The binder covers a largely hydrophobic surface, formed by several helices and neighboring strands and loops, on NADH dehydrogenase [ubiquinone] 1 alpha subcomplex assembly factor 3 from flowering plants (Mesangiospermae).

Target sequence: MGLRGGGAVAGQLPNLIRSLRKEAHPKTRAQQSLPSLRRAFSLYDQINLIDNVPDDQLRFQGYTDTGFKVNGVDYEGSLLCIGNMLMSWAPKKFSDITPDSLSMFQLMRPIPEILILGCGRFIEPVDPEVRRFIRSTGMKLEAVDSRNAISTYNILNEEGRIVAAALLPYGCGVSS

Starting minibinder, 74 residues: DMTFEDLQRMSFEELREFLRELVREMREEAKYQPDKEAFRRLRIYLVRMIIALARMQGVITSEQKAELLREFAQ

Predicted structure:
């Protein structure tokens, strides 16, 4: 409870980061070059949905046994889609999905309303440990096949809701 | 600028070096910070964020994640 009660921490981090980037004392900026901190802030900006305004709305246009087409681009492998950000995802098959593979959702602000889990070709029972982890983040879980997952994501995202999708390719686990 | 793709392409040792340099930079910067505890919390947050991103993208294993947390999330 207390560790995750980071509402105060989450609320204070943007102000502290802003101070460090824009209103930092001249002395610290004159000695400056904090390259690793700048790189960390670049990553922070990409996951901070409160201050990050997406350039384009993502829309899934198709799927294959090995990947997805998103905004005209073909991607191979598993994908995470968070709001309107897209990244590769490590799990290659349903049994690879663990709390560690979803751990970023503990750090996101605002928390997505729902996580759509694309299970590949067939709906599979979600491991209770994974389900418990997702519940602890505050997200609802919707586990469906990956074809239905991308359709559902498109609908909810186009309605303006903050949704996430964690997607295995449609053909995952079929061929060895 | 660093993207998710840049992070995904790092080896474990490159990620460890990135975290080492981040912690070094922030420990030095802490000397100039009026609220040292808030700044310490920011450092831990950024370290945990980077490690979580790397884990989710498959850059590191579960064991490597635990190792990096022990080393850098202090």
């Amino acid at each position: 409870m207390g560790l995750r009660g980071g509402g105060a921490v989450a609320g204070q981090l943007p102000n502290l980061i802003r101070s460090l980037r824009k209103e930092a004392h001249p002395k610290t900026r004159a000695q400056q070059s904090l390259p690793s901190l700048r790189r960390a802030f670049s990553l922070y900006d990409q996951i901070n949905l409160i201050d990050n305004v997406p350039d384009d709305q993502l829309r899934f246009q198709g799927y294959t046994d090995t990947g997805f087409k998103v905004n005209g681009v073909d991607y191979e492998g598993s994908l995470l889609c968070i709001g309107n950000m897209l990244m590769s995802w490590a799990p290659k098959k349903f049994s690879d999905i663990t709390p560690d593979s979803l751990s970023m959702f503990q750090l996101m602000r605002p928390i997505p309303e729902i996580l759509i889990l694309g299970c590949g070709r067939f709906i599979e029972p979600v491991d209770p440990e994974v389900r418990r982890f997702i519940r602890s983040t505050g997200m609802k879980l919707e586990a469906v096949d990956s074809r239905n997952a991308i359709s559902t994501y498109n609908i909810l995202n186009e309605e303006g809701r903050i949704v996430a999708a964690a997607l295995l390719p449609y053909g995952c686990g079929v061929s060895s | 600028d660093m993207t998710f793709e840049d992070l995904q392409r790092m080896s474990f040792e490159e990620l460890r070096e990135f975290l080492r340099e981040l912690v070094r930079e922030m420990r030095e910067e802490a000397k100039y910070q009026p609220d040292k505890e808030a700044f310490r919390r920011l450092r831990i947050y950024l370290v945990r964020m980077i490690i979580a991103l790397a884990r989710m993208q498959g850059v590191i294993t579960s064991e490597q994640k635990a190792e990096l947390l022990r080393e850098f999330a202090q």

All structures and binding changes described here are computational predictions, not observations. Each variant is built from, and compared with, the best design so far, called the incumbent. Residues belong to the binder unless identified as the target's.

The first variant, K36P+F39Y, alters helix 3, where K36 has no steady target contact and F39 rests against target L20. The modelled interface improves, and both replacements are kept. Y39 retains the leucine contact, P36 makes none, and M56 and Q57 now reach target M87. Tyrosine preserves the aromatic ring and proline can suit the start of a helix, so either may contribute.

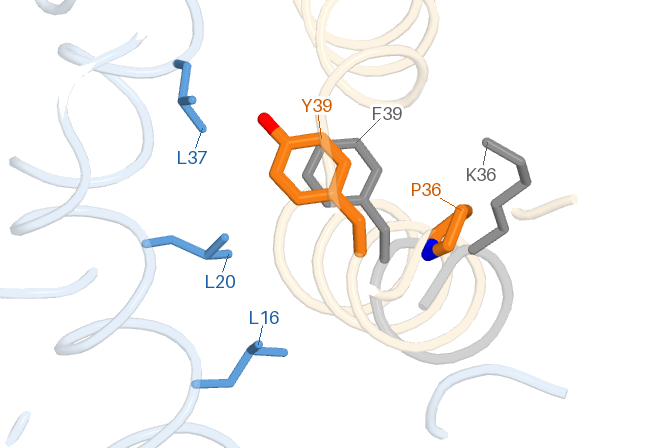
F39Y and K36P near target L16, L20 and L37, with old side chains gray, new ones orange and target residues blue. Here and below, any dashes link polar atoms that lie close in one sampled model; the description keeps to bonds found in a majority of the models.

In D35N+Y39F+R48K, the outgoing Y39 lies on target L20, R48 grazes target L107, and D35 has no lasting partner. The variant scores below the incumbent. Its contacts are essentially the same and do not explain the decline.

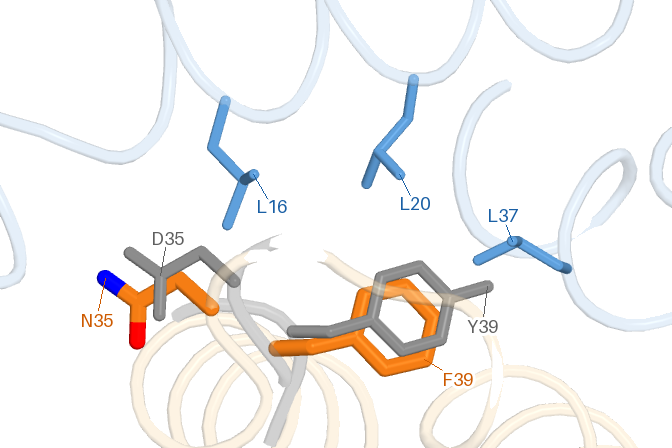
Y39F and D35N, with target L16, L20 and L37.

Y45W+G58R replaces a tyrosine that contacts target L13, Y44 and L107 and hydrogen-bonds to the backbone of the last, plus a glycine skimming target A90. The modelled interface deteriorates sharply. The binder shifts, W45 bonds to the backbone of target I47 instead, and L53 and M56 leave target M87. The larger indole may not fit the tyrosine's site, although G58R could share responsibility.

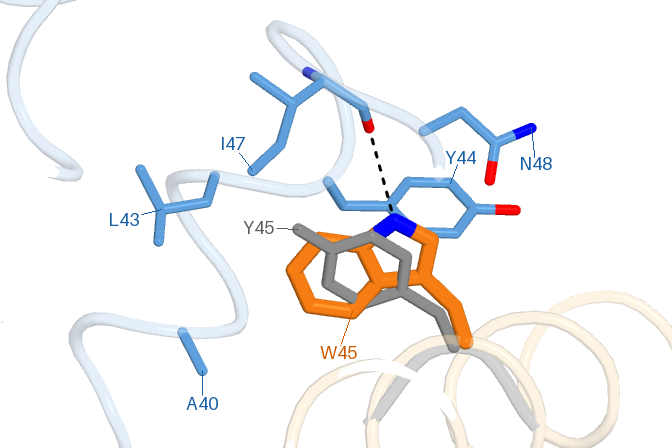
Y45W near target L43, Y44 and I47, with the old binder laid onto the new pose.

T3Q+L22H+L46Y changes two leucines that meet target A40, with L22 also covering target S36 and L37; T3 only brushes target L43 and Q46. The result is far inferior by the score, and the binder cannot be placed reliably. A polar histidine and a bulky tyrosine plausibly disrupt close hydrophobic packing.

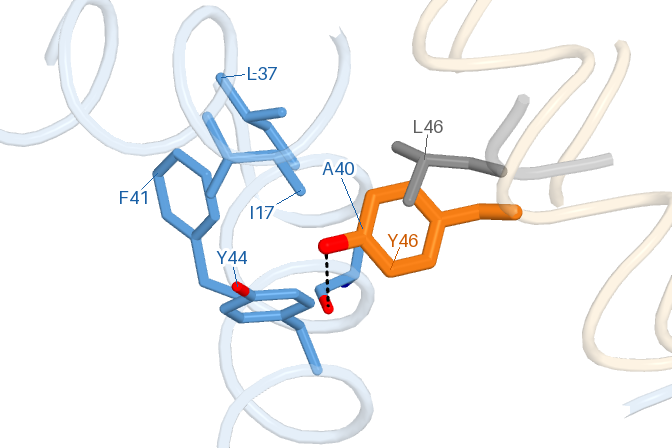
L46Y among target L37, A40, F41 and Y44.

Next comes L42I+I44M+Y45I. L42 touches target I17 and L20, I44 has no steady partner, and Y45 supplies its ring contacts and hydrogen bond. This variant scores below the incumbent. In a shifted pose, I42 still finds hydrophobic partners, but I45 keeps only target L13, which suggests that losing the tyrosine is costly.

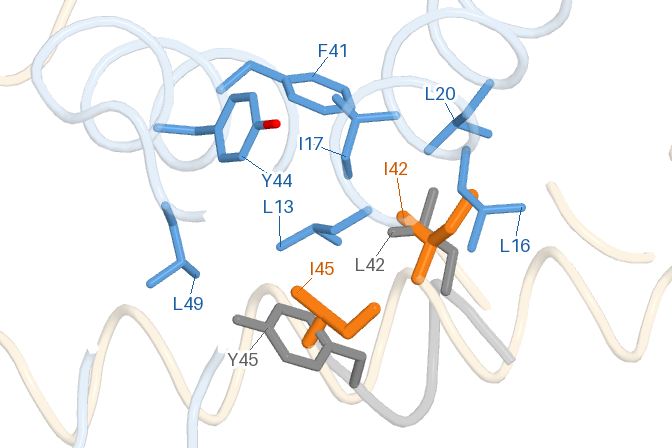
L42I and Y45I, with target L13, I17, L20 and Y44.

L22W+E25L+M56L involves L22, beside target S36, L37 and A40; E25, hydrogen-bonded to target S36 and L37; and M56, nestled among target L80, M87 and M104. The modelled interface deteriorates greatly, leaving no dependable pose. Leucine cannot reproduce the glutamate's hydrogen bonds and tryptophan may crowd its site, but the effects cannot be separated.

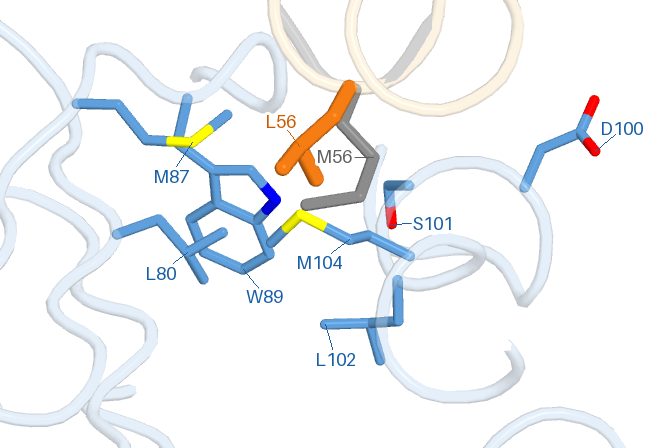
M56L near target L80, M87 and M104, with the variant laid onto the earlier pose.

In F4I+E25M+I50L, the original F4 contacts target L43, Q46, I47, M85 and M87, E25 makes the bonds just described, and I50 grazes target A40 and L43. The variant scores far below the incumbent, and its placement is again uncertain. Removal of E25, shared with the previous variant, hints that its carboxylate helps locate the binder.

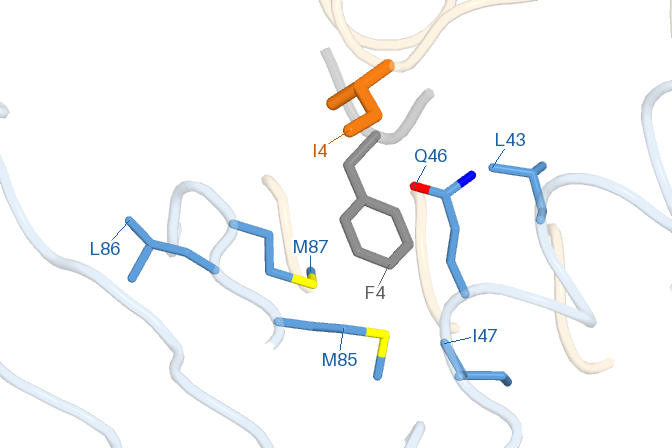
F4I near target L43, I47 and M87, with the variant laid onto the earlier pose.

M2N+R41Q+I44V replaces M2, which lies against target R39 and L43 and bonds through its backbone to target S42 and Q46. R41 touches target V9, while I44 is unengaged. By the score, the variant is much inferior. Q41 keeps its contact, but N2 barely reaches target Q46, so a lost N-terminal anchor is the likely cause.

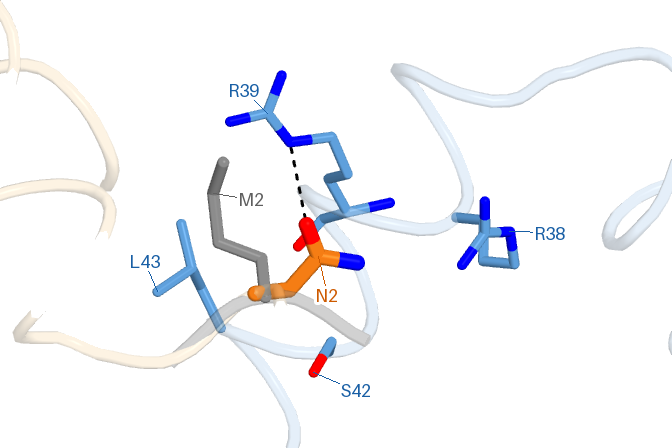
M2N beside target R39, S42 and L43.

E21D+Q33N+R48Q concerns residues that lightly touch target S36, L20 and L107, respectively. The variant scores about level with the incumbent, which stays. The pose shifts, Q48 brushes target V53, and F4 trades target M87 for target M104 and L107. Gains in packing may offset the hydrogen bonds lost by Q8 and Y45.

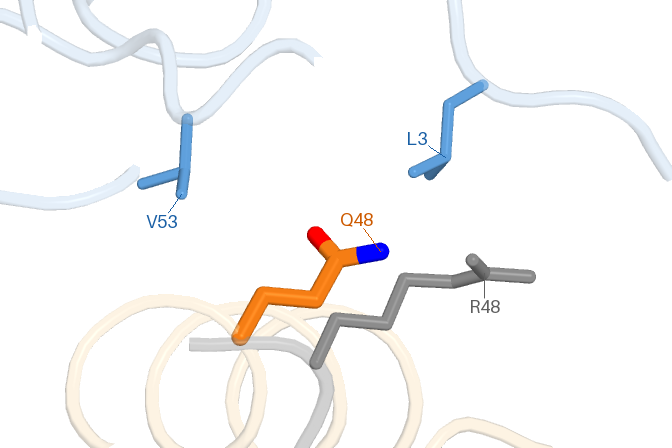
R48Q, with target L3 and V53.

In F4L+Q57M+A66E, both F4 and Q57 start against target M87, F4 also covers target L43, Q46, I47 and M85, and A66 has no steady contact. The variant is superior by the score and becomes the incumbent. The binder shifts, placing L4 against target Q46, I47, M104 and L107. M57 joins it on target L107, whose backbone now bonds to Q8. Aliphatic side chains seem to suit this nonpolar patch, though no replacement is tested alone.

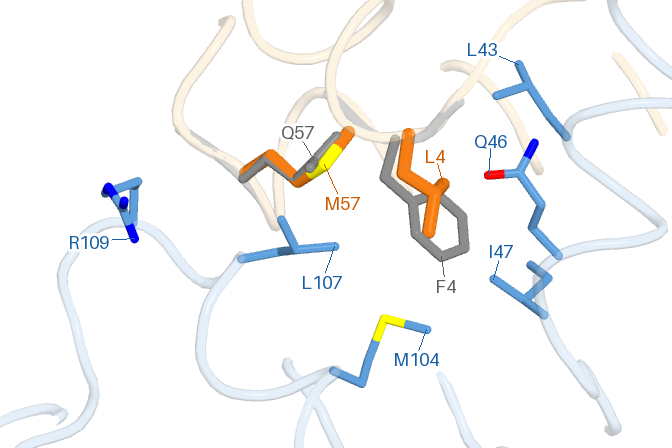
F4L and Q57M near target I47, M104 and L107, with the old binder laid onto the new pose.

M2F+L4F+R48K alters M2 on target R39 and L43, L4 in its new site, and R48, whose backbone bonds to target N52. The modelled interface is about as good, and the incumbent stands. F2 preserves the methionine's contacts, and K48 forms a salt bridge with target D55. That gain may be balanced by L7 and F18 leaving target L43.

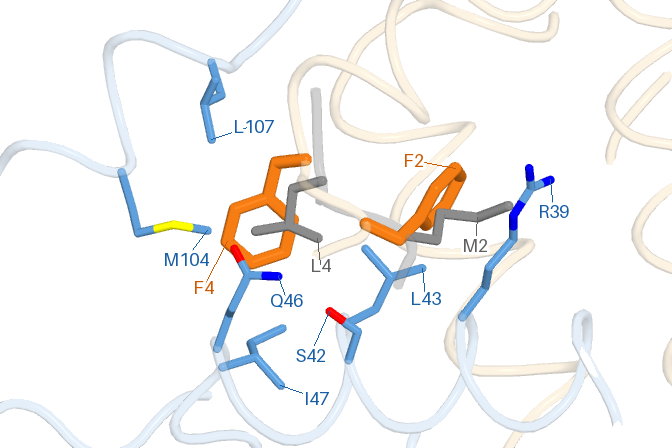
L4F and M2F, with target R39, L43, M104 and L107.

Q8W+Y32W+G58E replaces the glutamine bonded to the backbone of target L107, along with residues that graze target R29 and R109, respectively. It scores far below the incumbent. W8 touches the leucine without the hydrogen bond, W32 has no steady partner, and E58 meets target R109 and P110. The missing bond or the loss of glycine's flexibility could be responsible.

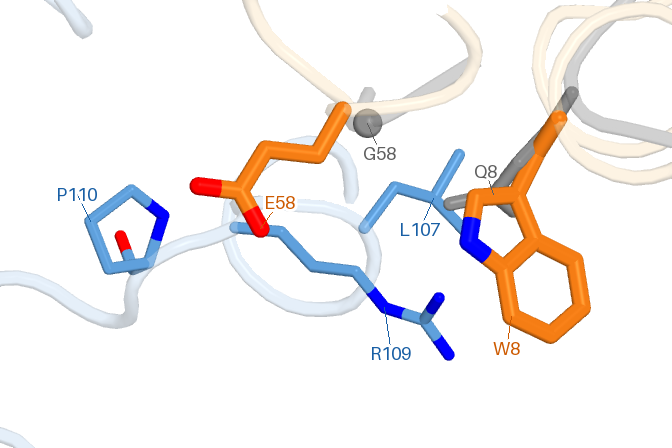
Q8W and G58E beside target L107, R109 and P110.

In L4F+S11N+Y39F, L4 begins against target I47, M104 and L107, Y39 against target L20, and S11 free of the target. The modelled interface deteriorates. Both phenylalanines keep those partners, while L7 and F18 again leave target L43. Since L4F also appeared in a neutral variant and Y39F in an inferior one, suspicion falls on the missing hydroxyl, although no contact reveals a role for it.

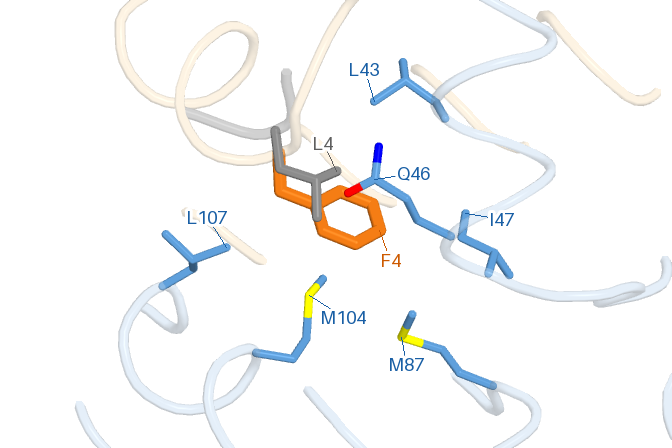
L4F among target L43, I47, M104 and L107.

A38L+G58E enlarges two small residues that scarcely reach target L16 and R109, respectively. This pair is inferior by the score. L38 settles against target Q12 and L16, and E58 against target R109 and P110, while F18 loses target L43. New contacts need not help, and the recurrence of G58E suggests that this loop prefers glycine.

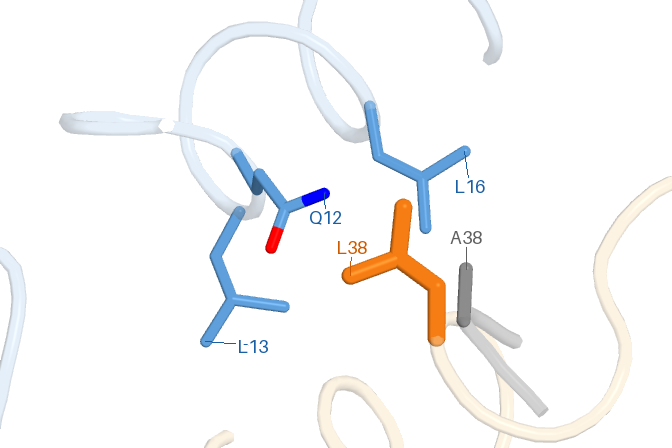
A38L facing target Q12, L13 and L16.

T3S+D35N+R41G removes an arginine that touches target V9 and hydrogen-bonds to target Q12; T3 skims target L43 and Q46, and D35 has no lasting partner. The variant scores above the incumbent and takes its place. S3 behaves like the threonine, and neither N35 nor G41 steadily touches the target, so the contacts leave the gain unexplained.

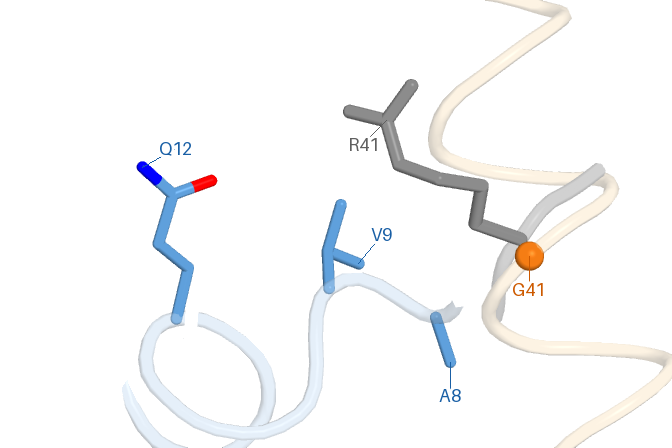
R41G, with target A8, V9 and Q12.

D1P+Y39D changes an aspartate salt-bridged to target R38 and the tyrosine on target L20. The modelled interface deteriorates severely. The binder adopts a different pose in which neither new residue holds a contact. Proline cannot pair with arginine's charge, and aspartate is a poor neighbor for leucine, so both may contribute.

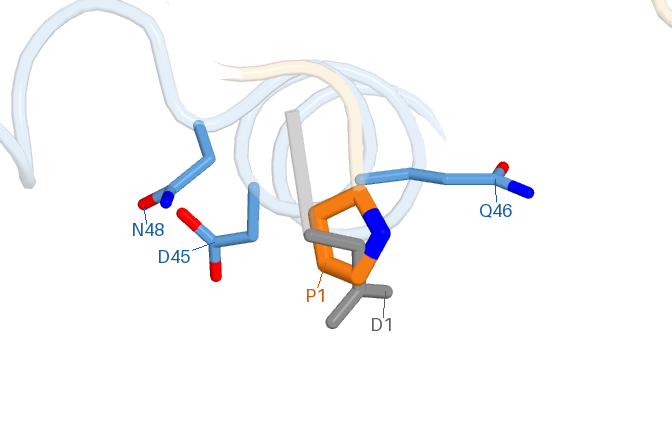
D1P near target D45, Q46 and N48, with the old binder laid onto the new pose.

Q8N+A38F revisits the glutamine bonded to target L107 and the alanine near target L16. It scores below the incumbent. N8 loses contact, while F38 reaches target A8, V9 and Q12. Asparagine is probably too short for the hydrogen bond, and bulk at position 38 may also be unhelpful.

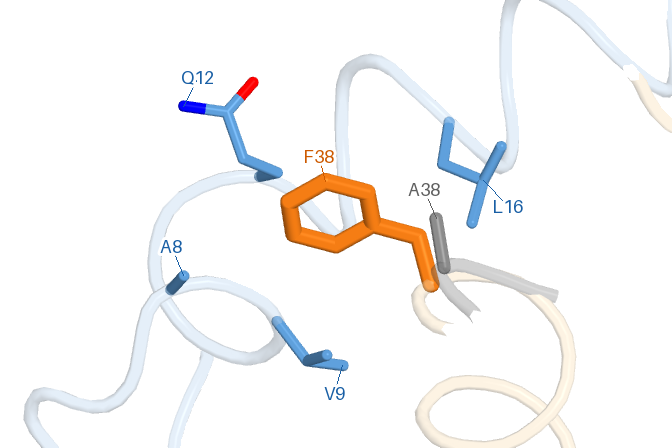
A38F beside target A8, V9, Q12 and L16.

L4Y+Y39I+M57T replaces L4 and M57, which share target L107, and the ring on target L20. The variant is far inferior by the score. I39 keeps its partner, but the binder shifts, taking Y4 to target M85, L86 and M87, and T57 to target M87 and S88. The D1 salt bridge and Q8 hydrogen bond disappear. More polar side chains at positions 4 and 57 may destabilize the earlier arrangement.

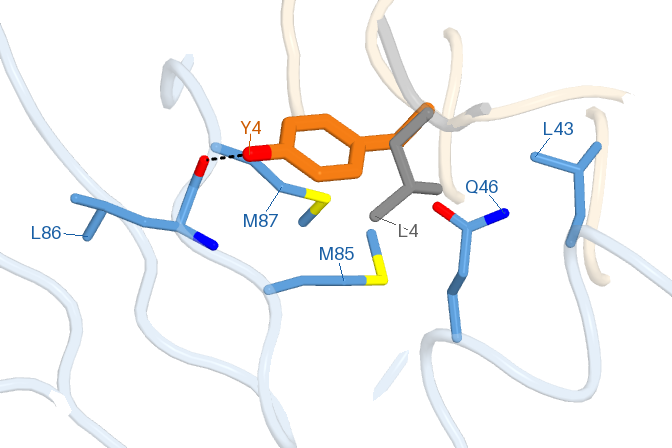
L4Y near target M85, L86 and M87, with the old binder laid onto the new pose.

The best design overall carries T3S+F4L+D35N+K36P+F39Y+R41G+Q57M+A66E. It scores far above the start, and its interface is predicted with confidence.

Final sequence: DMSLEDLQRMSFEELREFLRELVREMREEAKYQPNPEAYRGLRIYLVRMIIALARMMGVITSEQKEELLREFAQ

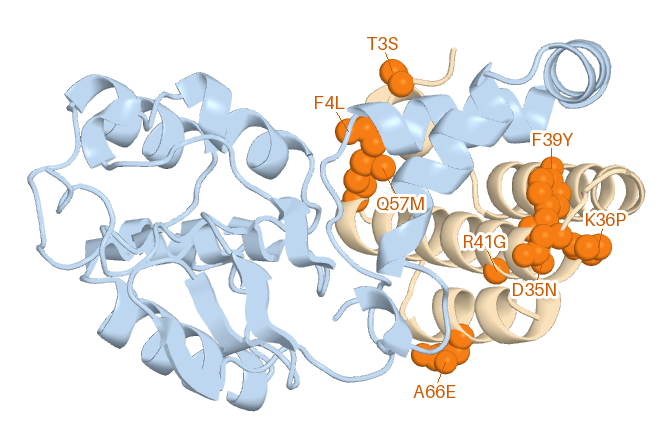
The final complex, with the target pale blue, the binder pale orange and side chains that differ from the start as orange spheres.

Against this target, the predictions favor an extended hydrophobic face. M2, F18, L22 and M49 cover the target helix around A40 and L43; L4 and M57 meet target L107; Y39 and L42 lie along the target's N-terminal helix; and L53 and M56 contact target M85. Phenylalanine appears tolerable at positions 2 and 4, while tyrosine is favored at 39 and 45. Polar groups of suitable reach appear to position this face: E25 at target S36 and L37, Q8 at the backbone of target L107, D1 at target R38, and arginine or lysine at position 48 opposite target D55.

Because the replacements come in groups, individual preferences remain inferences. With that caution, the predictions favor keeping glycine at 58 and avoiding short polar residues at 2 and 39, nonpolar residues at 25, and added bulk at 22, 38, 45 and 46.